# Side-chain changes in a minibinder against a YmaF family protein

The surface covered by the binder lies on a YmaF family protein from Bacillaceae, where strands and loops present a mixture of aromatic, aliphatic and charged side chains. All structures and effects on binding were computed, and none has been tested experimentally.

Target sequence: MGFIIGAVKPHHAHLIVAKTSVSHNHFHIINSFTRSVNGNSFDRHFHLFRGVTSYDNKHFHRFYGKTGPAIPLPDGSHYHVFEGETYVNLDEPLKITLGEQEEMDALYPKHNHRFSGKTSDIVGEDPFVNGKSTMNKSSGFK

Starting binder sequence: QREPREAIEIIEDMFERAEAIIAIMQSESNPKRVVKAFRRAAKQFLDILGKVAGSSSARQIVKQEIKYVKKIMKS

Here is the predicted structure of the unmutated complex.
Amino acid sequence: MGFIIGAVKPHHAHLIVAKTSVSHNHFHIINSFTRSVNGNSFDRHFHLFRGVTSYDNKHFHRFYGKTGPAIPLPDGSHYHVFEGETYVNLDEPLKITLGEQEEMDALYPKHNHRFSGKTSDIVGEDPFVNGKSTMNKSSGFK
Amino acid sequence: QREPREAIEIIEDMFERAEAIIAIMQSESNPKRVVKAFRRAAKQFLDILGKVAGSSSARQIVKQEIKYVKKIMKS
């Protein structure tokens, strides 16, 4: 009984979709995934996340963060709330074709953006209701 | 500056996420939404890589990595 610890653990992640705050008269779109963790709806786990924004206004930003704790959904899944700030745009790679161009691009005004939102429900293994409800789908049902 | 360090780090980060998502998809009950979301995320990475990769050997590496990511997305 106690030796089943170490069996394959459920793994899941969440989708992150957000529109950043407006800064310097523009915004970016975030489309990313959290890192996967082994947790359930009631253990208050969190996920780390990072990525890059959409390319808008001739630049992009890197971002990272962690979500808040798991928040249960009625169907046994869960989501998280997240918020954060992107890195400053001048810390990002620039086109490297010309050294003089890189110096001019480094003079581009520095800024960052805030972002917040709710993740999707779980992606991957759902230790609470995983597979059972979806495995009972009848053929021809859509 | 021949090889943009940030572009290489972004590519490596993208591949790490792709491998993690592929592993999760084996147990995913709704893989279509995950593929769609991954396509959007990958498109943002690919768009940025196309803009920051120069005429250096890093550009060739970036193109090869982009092809690999696209192949994973189709499987």

The 75-residue starting binder was the first lead. It had no reliable docked position, so its contacts could not be assigned. Every change refers to the binder, and each variant was made from the current lead.

## Variant 1

Isoleucine 10 to glutamine in helix 1 was combined with glutamate 28 to arginine in a loop and arginine 33 to threonine in helix 2. Predicted binding regressed from the current lead, and no dependable pose emerged.

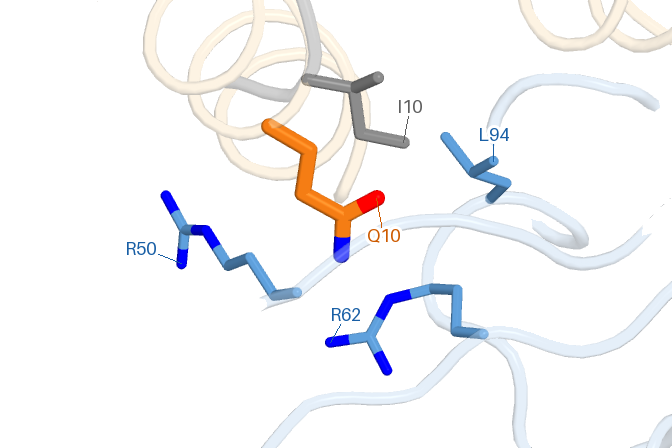
Isoleucine 10 to glutamine with target Arg50, Arg62 and Leu94, the old binder overlaid on the new pose (old side chain gray, new orange, target blue). Only one of the repeated predictions is pictured each time, with dashes for its possible hydrogen bonds; the text counts only contacts that most of the models share.

## Variant 2

The changes were arginine 2 to lysine and glutamate 28 to aspartate, both in loops, and glutamine 44 to arginine in helix 2. For modeled binding, the set was detrimental. Placement remained uncertain, leaving the cause unknown.

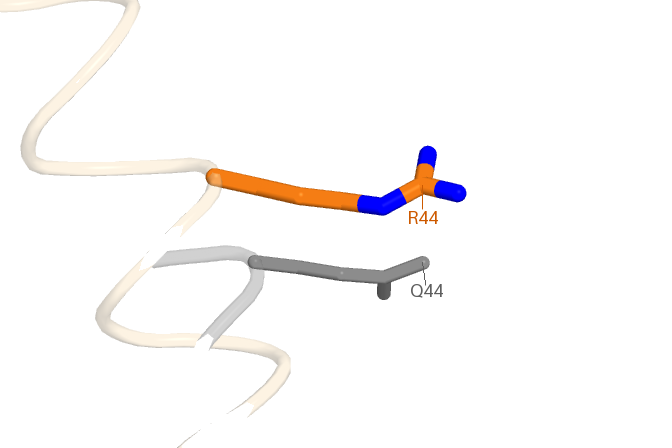
Glutamine 44 to arginine, the old binder overlaid on the new pose, with no target residue within drawing range.

## Variant 3

This variant combined glutamate 9 to aspartate (helix 1), serine 29 to proline (loop), and isoleucine 48 to asparagine and lysine 51 to arginine (helix 2). It was predicted to bind more weakly than the current lead and had no defined interface.

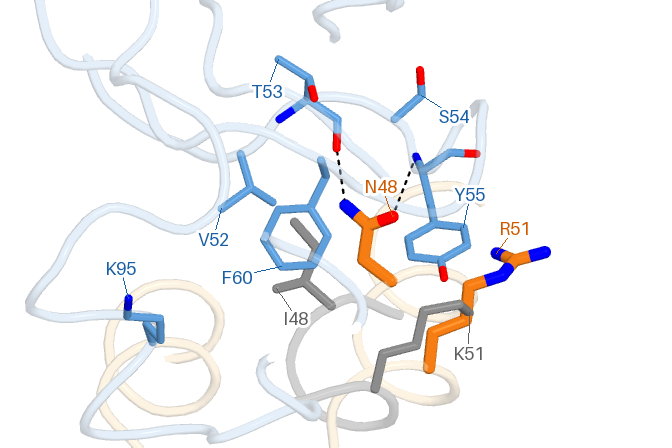
Isoleucine 48 to asparagine and lysine 51 to arginine, with target Val52 to Tyr55, Phe60 and Lys95.

## Variant 4

Glutamate 3 to arginine in the N-terminal loop accompanied glutamate 6 to lysine, aspartate 13 to threonine and glutamate 16 to aspartate in helix 1. The computed result was a regression. The binder became more positive, but no reliable pose linked that to the loss.

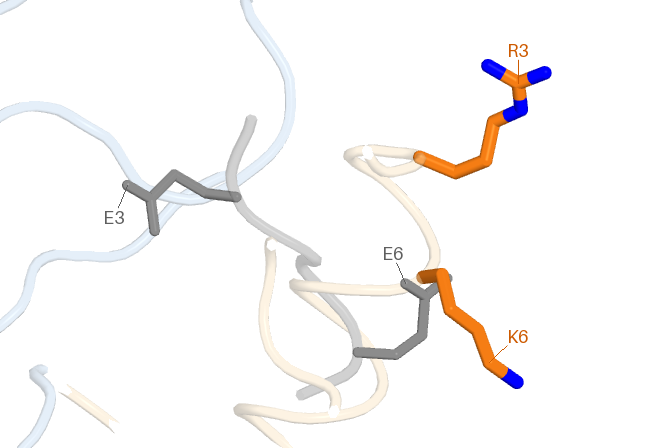
Glutamate 6 to lysine and glutamate 3 to arginine, the old binder overlaid on the new pose, with no target residue nearby.

## Variant 5

Glutamine 44 to tyrosine alone placed an aromatic ring on helix 2. The change was detrimental to predicted binding and did not settle the binder on the target.

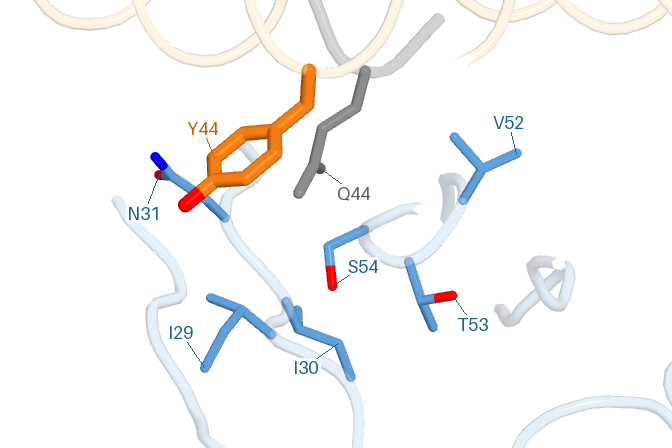
Glutamine 44 to tyrosine, with target Ile29 to Asn31 and Val52 to Ser54.

## Variant 6

Arginine 17 to lysine in helix 1 joined phenylalanine 38 to tyrosine, phenylalanine 45 to leucine and lysine 51 to glycine in helix 2. The variant was expected to bind more weakly. Docking stayed unresolved, although glycine may have destabilized the helix.

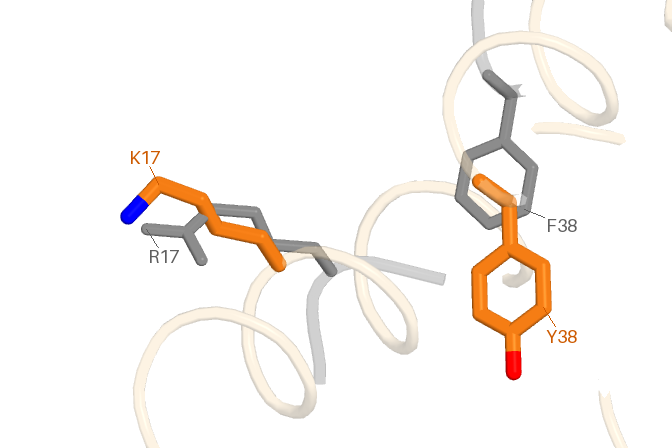
Arginine 17 to lysine and phenylalanine 38 to tyrosine, the old binder overlaid on the new pose, with no target residue in range.

## Variant 7

Helix 1 received isoleucine 10 to valine and glutamate 16 to threonine, and helix 2 received isoleucine 48 to valine. Predicted binding was about the same. The smaller side chains produced no trustworthy pose, and the current lead was retained.

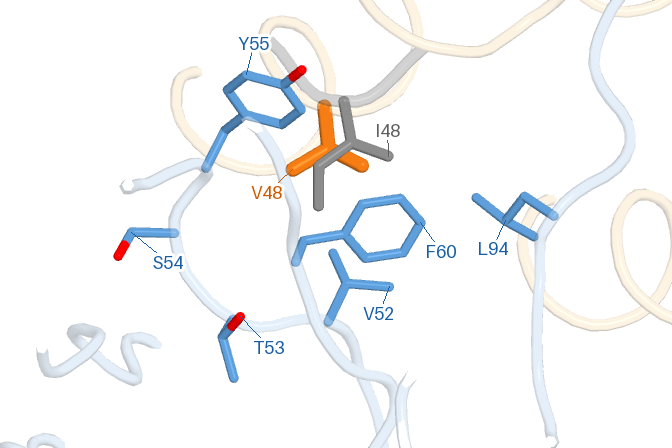
Isoleucine 48 to valine, with target Val52 to Tyr55, Phe60 and Leu94.

## Variant 8

Arginine 2 to tyrosine in the N-terminal loop came with alanine 7 to serine, aspartate 13 to lysine and arginine 17 to tyrosine in helix 1. In the model, these were detrimental to binding, with no reliable contacts to explain why.

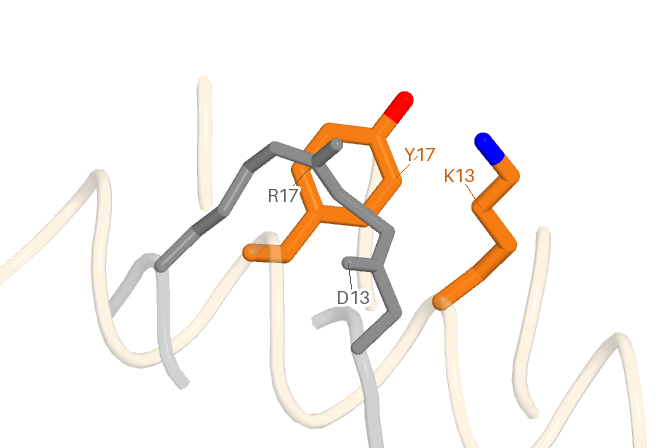
Arginine 17 to tyrosine and aspartate 13 to lysine, the old binder overlaid on the new pose, with no target residue close by.

## Variant 9

Alanine 37 to glutamate, glutamine 44 to methionine and valine 52 to threonine all lay in helix 2. Against the current lead, the variant was predicted to bind more weakly, and its position remained uncertain.

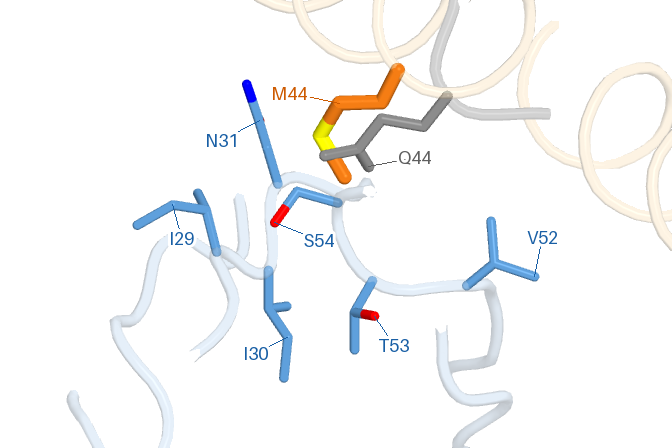
Glutamine 44 to methionine, with target Ile29 to Asn31 and Val52 to Ser54.

## Variant 10

Alanine 23 to glutamate in helix 1 was combined with alanine 41 to isoleucine, glutamine 44 to methionine and phenylalanine 45 to tyrosine in helix 2. Predicted binding improved, and this variant became the current lead.

A credible pose now appeared. Binder Ile41 rested on target Asn31, Ser32 and Phe33, and binder Met44 on target Asn31, Thr53 and Ser54. Binder Tyr45 met target Val52, while binder Glu23 lay against target Phe3. Added nonpolar bulk probably helped helix 2 seat against the strands, but no single change could be credited. Met44 had not sufficed in variant 9.

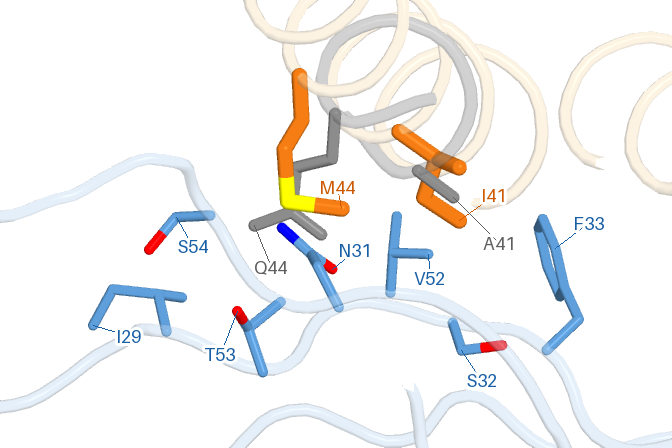
Glutamine 44 to methionine and alanine 41 to isoleucine, with target Ile29, Asn31 to Phe33 and Val52 to Ser54.

## Variant 11

The changes were isoleucine 21 to leucine, glutamate 28 to threonine, arginine 33 to valine and isoleucine 41 to glutamine. Binder Ile21 and Ile41 had both touched target Phe33, and binder Glu28 had hydrogen-bonded to the backbone of target Gly124. Binder Arg33 had formed a salt bridge with target Asp121 and a hydrogen bond to the backbone of target Ile122.

The set was detrimental to modeled binding, and the defined pose was lost. Removing polar anchors while disturbing the packing around target Phe33 was a plausible cause.

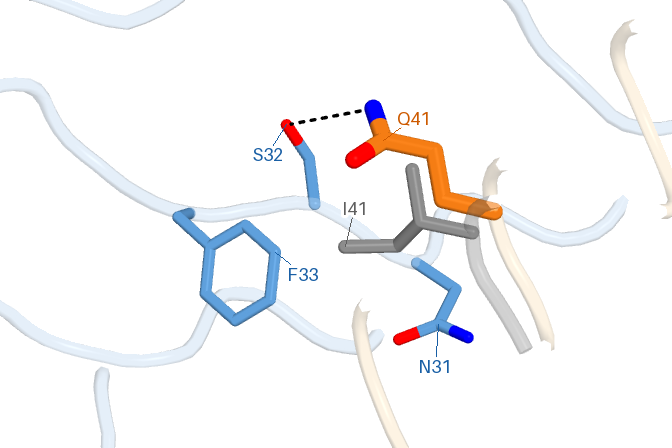
Isoleucine 41 to glutamine, with target Asn31, Ser32 and Phe33.

## Variant 12

This variant carried glutamate 9 to leucine, arginine 33 to methionine, tyrosine 45 to phenylalanine and valine 52 to isoleucine. Binder Glu9 had grazed target Arg62, and binder Arg33 had held target Asp121 and Ile122. Binder Tyr45 had contacted target Val52, and binder Val52 had contacted target Tyr55 and Phe60.

Weaker binding was predicted, and the pose again became unreliable. Like valine, methionine could not replace the salt bridge of binder Arg33, which may have contributed, although neither change was tested alone.

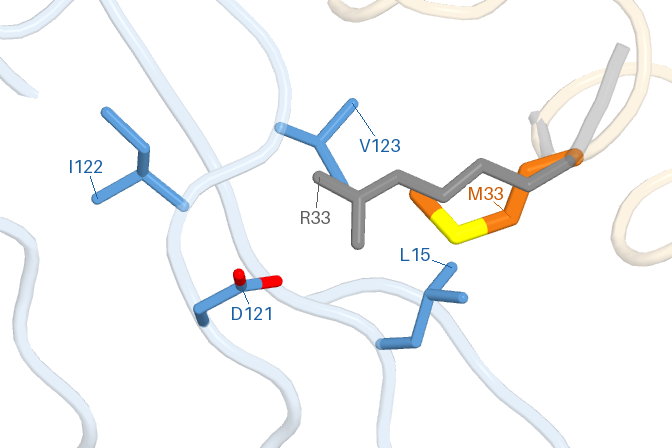
Arginine 33 to methionine, the variant overlaid on the earlier pose, with target Leu15 and Asp121 to Val123.

## Variant 13

Serine 27 to methionine altered the end of helix 1, where the serine had lain against target Glu125. The change improved predicted binding and was carried forward.

Binder Met27 reached target Pro10 and His11, suggesting that a long, flexible side chain covered loop surface beyond the reach of serine. The gain came although binder Arg17 lost a hydrogen bond to the backbone of target Phe33 and binder Val52 lost contact with target Phe60.

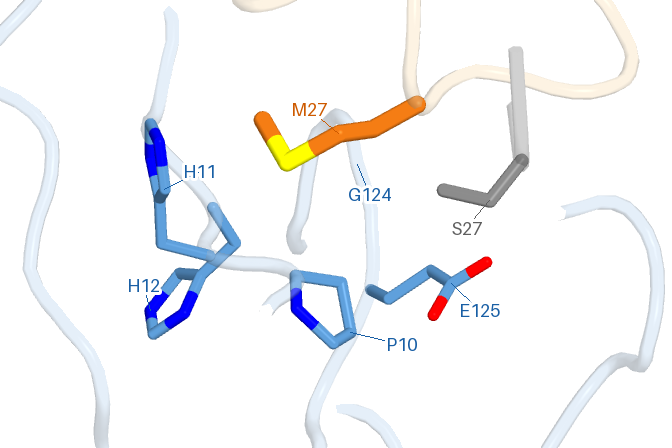
Serine 27 to methionine, with target Pro10, His11, His12, Gly124 and Glu125.

## Variant 14

Arginine 2 to isoleucine replaced an N-terminal loop residue with no consistent target contact. For computed binding, it was detrimental. Binder Ile2 only brushed target Phe60, while binder Ile10 lost its packing against target Val52, apparently a poor exchange.

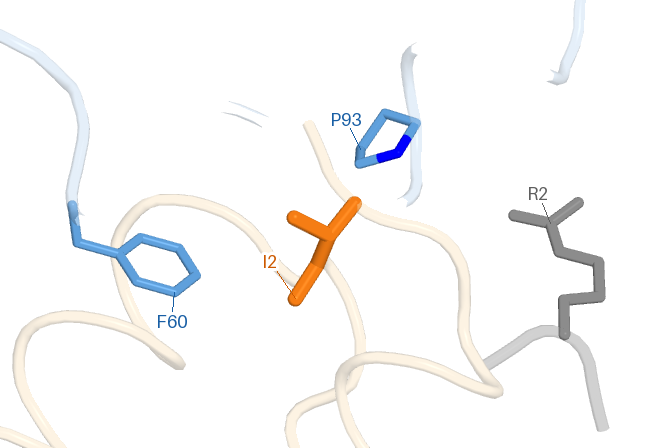
Arginine 2 to isoleucine, the old binder overlaid on the new pose, with target Phe60 and Pro93.

## Variant 15

Arginine 5 to phenylalanine, glutamate 6 to lysine and glutamate 9 to isoleucine in helix 1 accompanied valine 34 to isoleucine in helix 2. Binder Arg5 had grazed target Glu92, and binder Glu6 had rested on target Phe60. Binder Glu9 had paired with target Arg62 while lying near the like-charged target Glu92. Binder Val34 had lightly touched target Phe33 and Val123.

The variant was predicted to bind more weakly than the current lead. Binder Phe5 met target Leu94, binder Lys6 kept target Phe60 and paired with target Asp105, and binder Ile34 packed against target Val123. Binder Ile9 still touched target Arg62, but the lost salt bridge may have outweighed these additions.

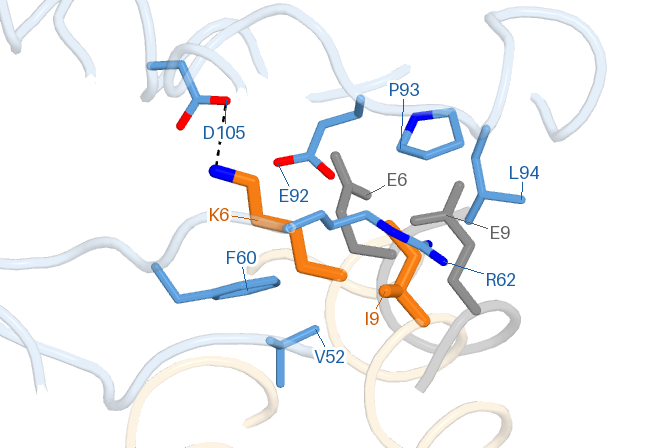
Glutamate 6 to lysine and glutamate 9 to isoleucine, with target Val52, Phe60, Arg62, Glu92 to Leu94 and Asp105.

## Variant 16

Arginine 17 to glutamine and alanine 20 to isoleucine in helix 1 joined serine 29 to arginine in the following loop. Binder Arg17 had hydrogen-bonded to the backbone of target Arg50 while sitting near its positive charge. Binder Ala20 and Ser29 had lacked stable contacts. Predicted binding improved greatly, and the changes were kept.

Binder Gln17 hydrogen-bonded to target Ser32 and the backbone of target Phe33, against which it also packed. Binder Ile20 lay along target Arg35, and binder Arg29 just reached target Ser138. Elsewhere, binder Asp13 and Glu16 gained salt bridges to target Arg62 and Arg35, respectively, and binder Ile24 met target His12.

Relieving repulsion while adding packing probably let helix 1 settle against the target's arginines, although the individual contributions were not separated. Tyrosine 17 had also removed the charge in variant 8 without a gain, but in an earlier background and with Asp13 changed to lysine.

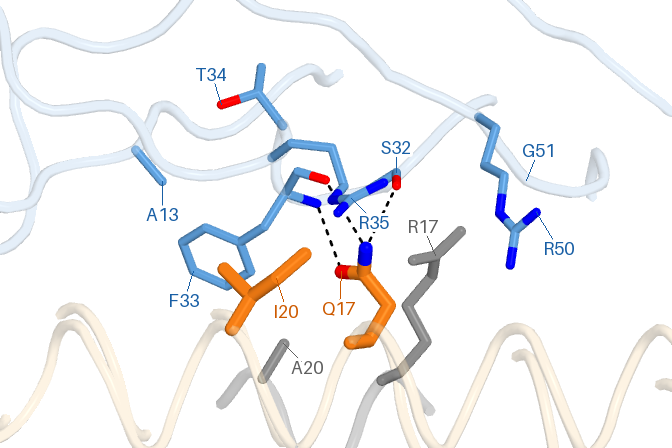
Arginine 17 to glutamine and alanine 20 to isoleucine, with target Ala13, Ser32 to Arg35, Arg50 and Gly51.

## Final design and target preferences

Variant 16 was the best design, with a confidently modeled interface and far better predicted binding than the start. It carried the changes from variants 10, 13 and 16.

Final binder sequence: QREPREAIEIIEDMFEQAEIIIEIMQMERNPKRVVKAFRRIAKMYLDILGKVAGSSSARQIVKQEIKYVKKIMKS

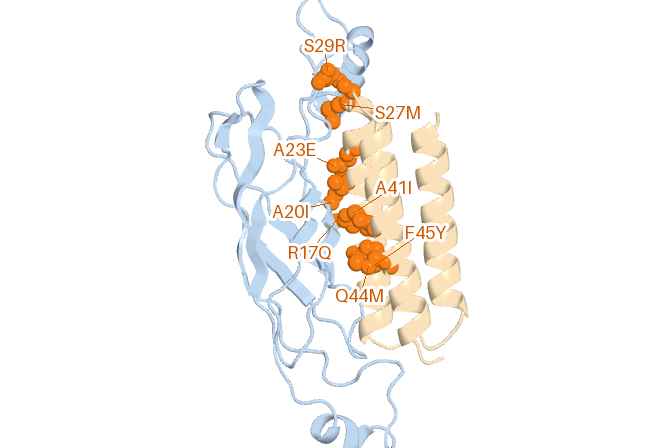
The final complex, with the target pale blue, the binder pale orange and side chains that differ from the start as orange spheres.

The predictions favored acidic residues at binder positions 9, 13 and 16 facing target Arg35, Arg50 and Arg62, with a neutral hydrogen-bonding glutamine at 17. They also favored compact nonpolar packing around target Phe33, supplied by binder Ile21, Ile24, Ala37 and Ile41. Binder Ile10 and Tyr45 covered target Val52, and binder Met44 lay against target Ser54. At the target's loops, binder Ile20 packed against Arg35, a long side chain at binder position 27 reached Pro10 and His11, and binder Glu28 and Arg33 anchored the segment from Asp121 to Gly124.

The predictions disfavored isoleucine at binder position 2. On the less direct evidence of combined changes, they also argued against positive charge at binder position 17, nonpolar replacements for binder Glu9 or Arg33, and a polar residue at binder position 41.